Scientist: The target is an anti-sigma factor antagonist: MTNYQSRLRIKKVDDVTRVEFIDRNILDEGNIQAIGEEITDLIDQETVPKLLISFANVDHLSSSALGTLITISRRVKNRGGELRLSDIDPQIYDVFVITRLNKIFDIHETSEDAIKSFQA

The starting antibody Fv, numbered sequentially along each chain, is: VH: QVQLVESGGGVVQPGRSLRLSCAASGFTFSKYAMHWVRQAPGKGLEWVAIILHIKNDEYYADSVKGRFTISRDNSKNTLHLQMNSLRAEDTAIYYCARAGDDRDDEDNVSVLDVWGQGTTVTVSS VL: QSVLTQPPSVSEAPRQRVTISCSGSSSNIGDFDVNWYQQFPGKAPKLLIYYNDERPSGVSDRFSGSKSGTSASLAISGLQSEDEAYYYCAATGDNPFYIVFGGGTKLTVL

Predicted structure:
Amino acid sequence: MTNYQSRLRIKKVDDVTRVEFIDRNILDEGNIQAIGEEITDLIDQETVPKLLISFANVDHLSSSALGTLITISRRVKNRGGELRLSDIDPQIYDVFVITRLNKIFDIHETSEDAIKSFQA
Amino acid sequence: QVQLVESGGGVVQPGRSLRLSCAASGFTFSKYAMHWVRQAPGKGLEWVAIILHIKNDEYYADSVKGRFTISRDNSKNTLHLQMNSLRAEDTAIYYCARAGDDRDDEDNVSVLDVWGQGTTVTVSS
Amino acid sequence: QSVLTQPPSVSEAPRQRVTISCSGSSSNIGDFDVNWYQQFPGKAPKLLIYYNDERPSGVSDRFSGSKSGTSASLAISGLQSEDEAYYYCAATGDNPFYIVFGGGTKLTVL
């Protein structure tokens, strides 16, 4: 593959890996496979991953992206880790509600709240 | 009082088109996602398509993708299924179904709480 | 697409209890709730159980649902001849907008 440029902004906060998206359209159909692979690589680098995915720059979410988030959640849990989602726009949150994914994911309003939740 | 009534079924030749309609009454149609589900003679239930009440996004089973189009008209409380390039394996009873549950105001796209009686589509030469 | 597997038929005597199984995988029943539908011959399906174990208004408490791991069960107690029907489990699969139905189970009350 000739394109190695990350589509994610990644920061460690204590033992939590915080993932942010570079562009607001990054979770569109054409990008989701590459993003899923990059996040999977982050998960696999830790024995017990603590992962936060922030949606601060996201204003569109494809059905493929929802499926990818479910796969990510399953992979984190299989390693004994924890996943948090944060900063989800209200219109996007409605999709989580009607699919009941808001019952599956641990969703917080802000990244700050999400980071604190790893200590509870 | 909540009711769904399908219409538009019939006997058609392979390769032809047919349009199904579903008239809804007794509830606020625009607040619910709607499905089509079919059942071939002597067979089980097979999900066909959904149209959401938010954004009006549409999703289809692989077996019908590219041939069928789900649509809705909220002003007339009707759901439609345009079926093009029909095949013998599309022969089935087609049910209109509402996505909802018995809980107060909570909707879910995967629970089918109201069903119509179905309309029969037969594709044969 | 994911597959939900049900026995083709089950039978039991009147006033007894029967269970109908629904086997799936981590990507459907493991992650998502299971719903059950009852269908009498020549009639439309009717919602019987949703969210694994919830009953809609008007459904007898003789019907109950449960889920464990990647499997779900529908139990019918106090069997009556009017319970003879086909029973379908359903869940979402890899896409949360899709519905996958089990193959259906014919219940006979002997």

Colleague: However plausible they seem, all the structures and binding effects here are computed, not measured.

Scientist: The first round makes heavy R103G, heavy N108S and light F97N. R103 has no steady contact, N108 rests against target R100, and F97 covers target S63, L66 and T99. Good or bad for binding?

Colleague: Bad, by a large predicted margin, and no reliable pose emerges. Replacing a phenyl ring with a small polar amide may uncover target L66, though the three mutations cannot be judged separately.

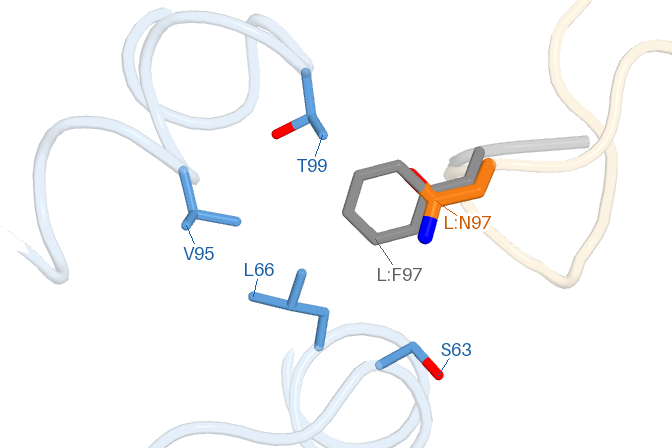
Light F97N overlaid on the earlier pose, with the old side chain gray, the new one orange, and target S63, L66, V95 and T99 blue. Each close-up shows one of several predicted models, with close polar atoms joined by dashes; some don't hold up in repeat predictions, and the text doesn't count them.

Scientist: Next come heavy R103D, light Y51F and light P96E. R103 lacks a steady partner, Y51 meets target R100, and P96 touches target L66 and T99. Does this improve or worsen binding?

Colleague: It greatly worsens predicted binding, leaving the pose uncertain. The glutamate is one suspect, since it removes proline's rigidity from CDR-L3 and puts a charge beside a leucine.

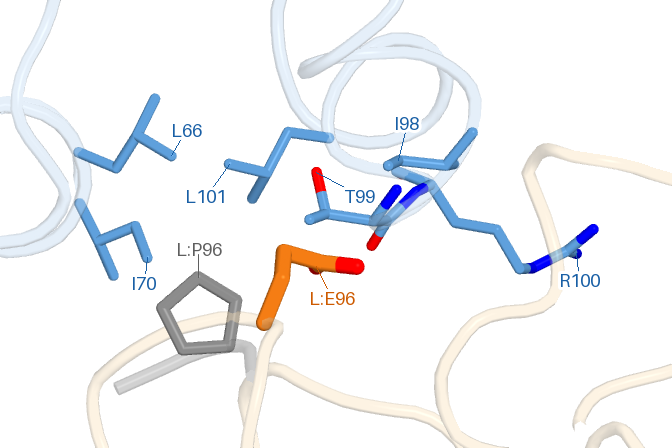
Light P96E overlaid on the earlier pose, near target L66, I70 and T99.

Scientist: Heavy Y59 touches target S63, and light D31 forms a salt bridge with target R74. True or false: heavy Y59F with light D31Y costs some binding.

Colleague: False; predicted binding is retained, and the starting design stays the baseline. Heavy F59 still meets S63. Light Y31 lies against target I70, S73, R74 and I104 and hydrogen-bonds to S73, while light P96 gains contact with I70. The added packing may only offset the lost salt bridge.

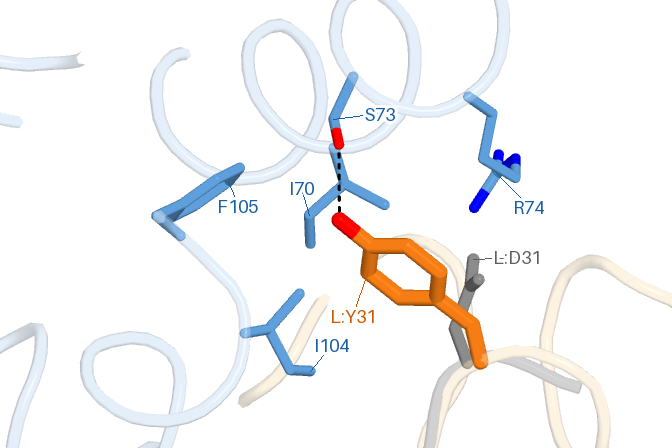
Light D31Y beside target I70, S73, R74 and I104.

Scientist: Now heavy V109E, light D31G and light P96G. V109 touches target I98 and T99, with a backbone hydrogen bond to I98. D31 pairs with target R74, and P96 meets target L66 and T99. Does the grip weaken or strengthen?

Colleague: It is predicted to weaken sharply, with no dependable pose. Plausibly, glutamate suits the nonpolar I98 poorly, while the glycines give up contacts and loosen their loops.

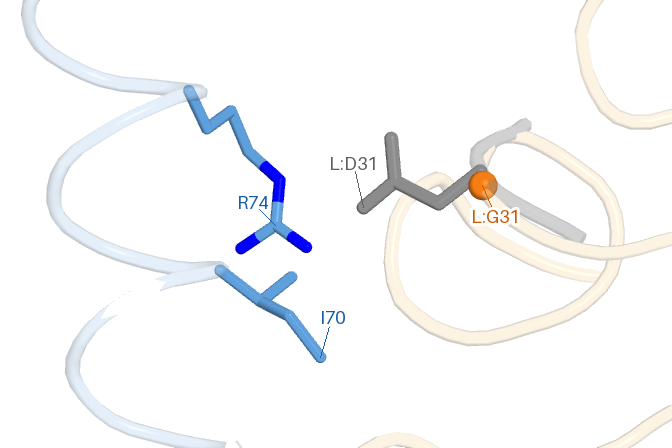
Light D31G overlaid on the earlier pose, near target I70 and R74.

Scientist: Heavy D107 grazes target V97 and I98, heavy N108 meets target R100, and light D31 pairs with target R74. Tighter or looser after heavy D107P, heavy N108S and light D31L?

Colleague: Neither, really, as modelled, so the baseline stands. P107 brushes I98, S108 keeps the R100 contact, L31 reaches target I104, and light P96 picks up target I70. Again, nonpolar contact may compensate for the salt bridge.

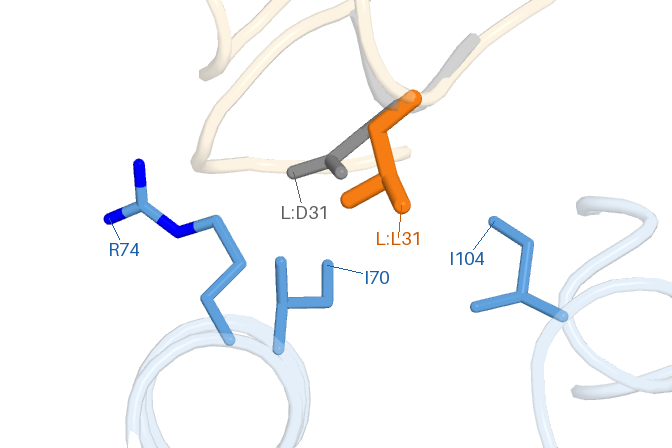
Light D31L beside target I70, R74 and I104.

Scientist: Take heavy V109I, light D31F and light D94N. V109 sits against target I98 and T99, D31 pairs with target R74, and light D94 skims target G67. Tell me whether binding is better or worse than the baseline's.

Colleague: Better, in the prediction, and this becomes the baseline. I109 keeps valine's packing and backbone bond. F31 spreads across target I70, S73, R74, I104 and F105, and N94 hydrogen-bonds to R74. Meanwhile heavy I54 loses target V95, and heavy Y59 loses target S63. Perhaps the ring covers a nonpolar patch while asparagine gives R74 a replacement partner. Tyrosine made similar contacts without a gain, so the ring alone may not explain it.

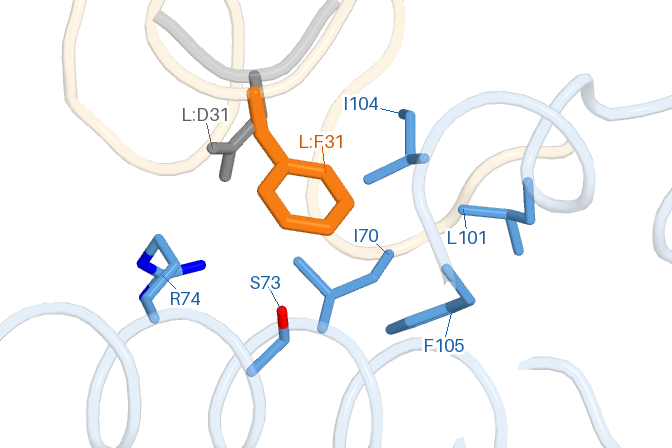
Light D31F among target I70, S73, R74, I104 and F105.

Scientist: On the light chain, S27 grazes target R74, F31 covers the patch around target I70, and P96 meets target L66 and T99. Good or bad for binding: S27E, F31W and P96Y?

Colleague: Bad; computed binding falls a long way, and no pose is trustworthy. Tryptophan and tyrosine are both bulkier than what they replace, so crowding is a possible cause.

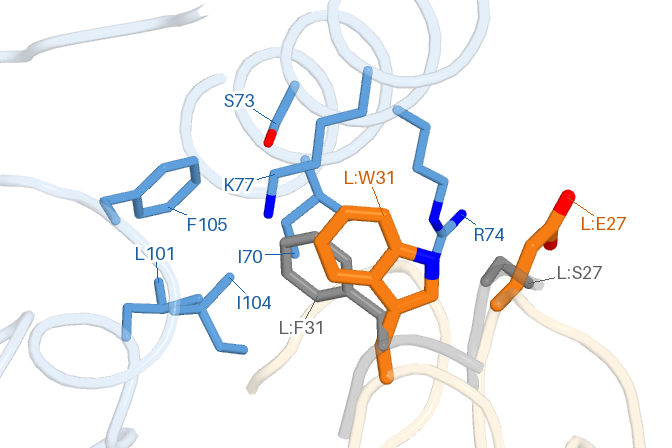
Light F31W and S27E near target I70, R74, K77 and I104.

Scientist: In CDR-H3, heavy D107 skims target V97 and I98, and heavy N108 leans on target R100. Can you tell me whether D107K with N108S improves or worsens binding?

Colleague: It improves predicted binding, and both join the baseline. K107 only brushes I98 and S108 still meets R100, so the contacts don't explain the gain. N108S also appeared in a losing round and a neutral one, so it cannot simply take the credit.

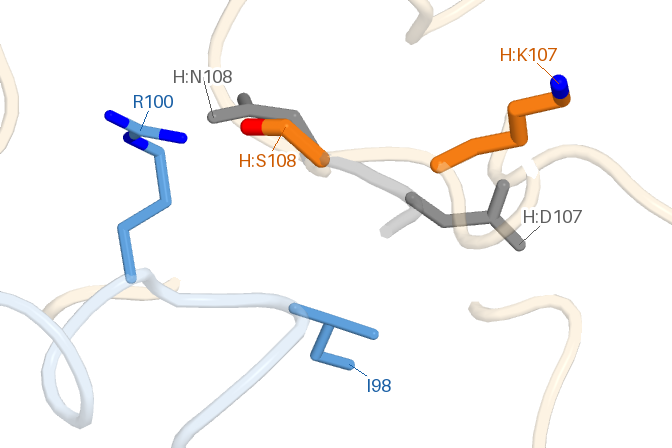
Heavy N108S and D107K beside target I98 and R100.

Scientist: Now light S26D, F31L and F97H. S26 grazes target R74, F31 covers the target's I70 patch, and F97 contacts target S63, L66, V95 and T99. True or false: these cost binding.

Colleague: True; the predicted loss is large, and the pose is unresolved. Trading two phenyl rings for a smaller leucine and a more polar histidine probably weakens hydrophobic packing.

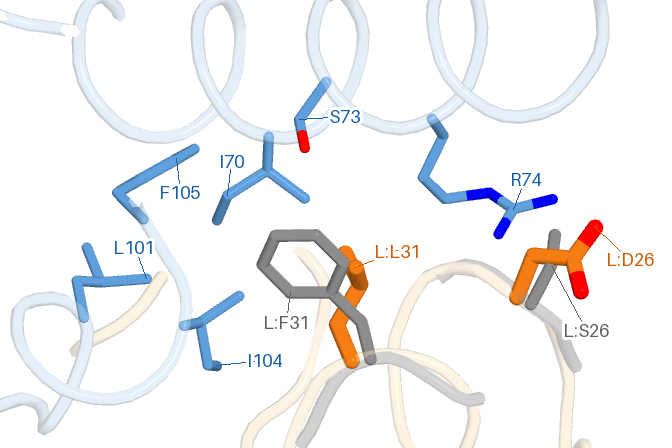
Light F31L and S26D overlaid on the earlier pose, near target I70, R74 and I104.

Scientist: Heavy E58 and D104 make no lasting target contact. Do E58Q and D104E weaken or strengthen the grip?

Colleague: Neither; the modelled grip is essentially unchanged, and the baseline stays. Neither replacement engages the target, which probably explains it.

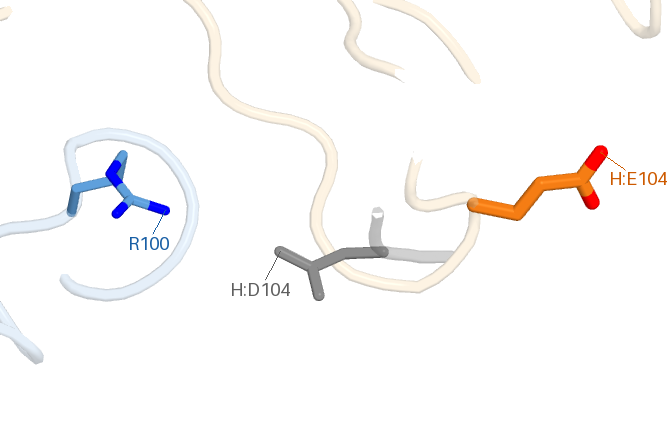
Heavy D104E with target R100.

Scientist: Heavy K55 just reaches target Q91, heavy R103 lies near the similarly charged target R100, and light Y98 has no steady contact. Tighter or looser after heavy K55G, heavy R103K and light Y98V?

Colleague: Neither, by prediction, so none is kept. The new residues all lack steady target contacts, suggesting these changes are peripheral.

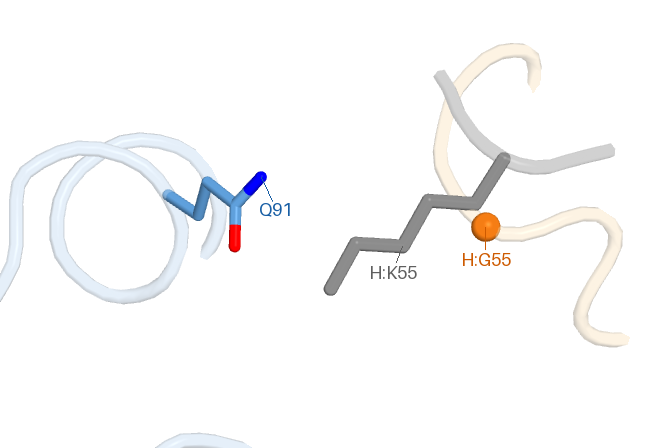
Heavy K55G with target Q91.

Scientist: Next are heavy E106D, heavy D113L and light Y98V. E106 originally paired with target R100 but now rests on target V97; the other two have no steady contact. Is binding better or worse than the baseline's?

Colleague: Better, as computed, and all three carry forward. D106 forms a salt bridge with R100, while L113 and V98 make no steady contact. The shorter acid may place its charge more suitably, though this round doesn't isolate it.

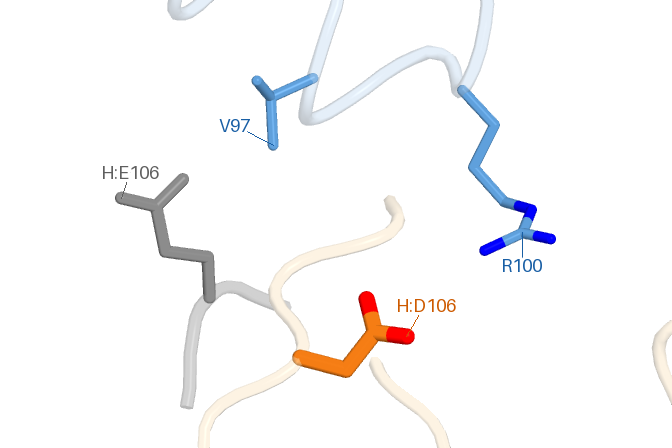
Heavy E106D beside target V97 and R100.

Scientist: Heavy Y59 touches target S63, heavy I109 holds target I98 through packing and its backbone bond, and light N95 grazes S63. Good or bad for binding: heavy Y59D, heavy I109L and light N95F?

Colleague: Bad, with a steep predicted drop and no credible pose. Leucine branches differently from valine and isoleucine and may fit I98 poorly, but removing one ring and adding another near S63 could matter as much.

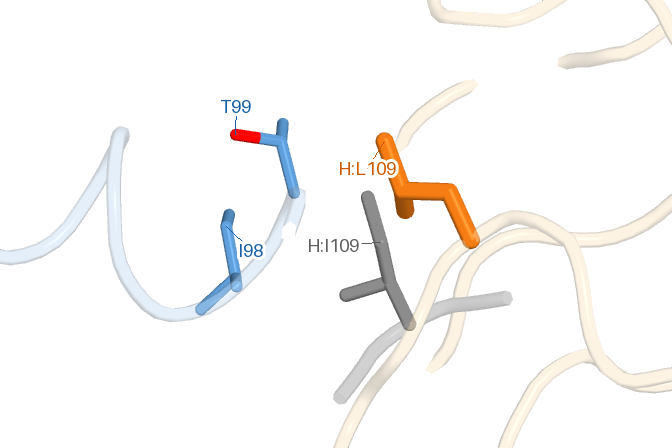
Heavy I109L beside target I98 and T99.

Scientist: Heavy D106 pairs with target R100, light F31 covers target I70, S73, R74 and I104, and light N94 hydrogen-bonds to R74. Do heavy D106E, light F31L and light N94D improve or worsen binding?

Colleague: They worsen predicted binding. E106 hardly reaches R100, and L31 retains only I104. Light D94 gains a salt bridge with R74, apparently too little to make up for those losses.

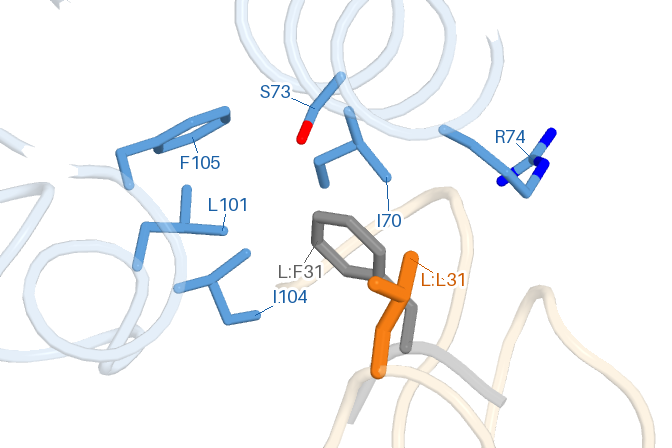
Light F31L among target I70, S73, R74 and I104.

Scientist: Which design is best overall?

Colleague: The one carrying heavy E106D, D107K, N108S, V109I and D113L with light D31F, D94N and Y98V. It has a confidently modelled interface and is predicted to bind far better than the start: VH: QVQLVESGGGVVQPGRSLRLSCAASGFTFSKYAMHWVRQAPGKGLEWVAIILHIKNDEYYADSVKGRFTISRDNSKNTLHLQMNSLRAEDTAIYYCARAGDDRDDDKSISVLLVWGQGTTVTVSS VL: QSVLTQPPSVSEAPRQRVTISCSGSSSNIGFFDVNWYQQFPGKAPKLLIYYNDERPSGVSDRFSGSKSGTSASLAISGLQSEDEAYYYCAATGNNPFVIVFGGGTKLTVL

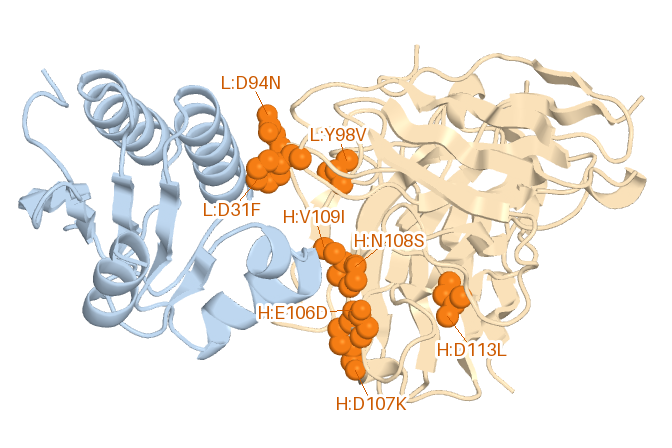
The whole final complex, with the target pale blue, the binder pale orange, and side chains that differ from the start as orange spheres.

Scientist: What does this target want from a binder?

Colleague: The predictions favor nonpolar cover for its helices. Light F31 and F32 cover target I70 and I104, and light P96 and F97 cover target L66 and T99. Heavy L52, I54 and I109 gather around target I98, with I109 adding a backbone hydrogen bond.

They also favor polar partners for two arginines. Target R100 takes salt bridges from heavy D106 and light D33, plus a hydrogen bond from light Y51. Target R74 takes a hydrogen bond from light N94.

Because the mutations came in groups, the cautions are tentative. The predictions favor keeping valine or isoleucine at heavy 109 and proline at light 96, and they argue against polar replacements for light F97 or exchanging light F31 for leucine or tryptophan.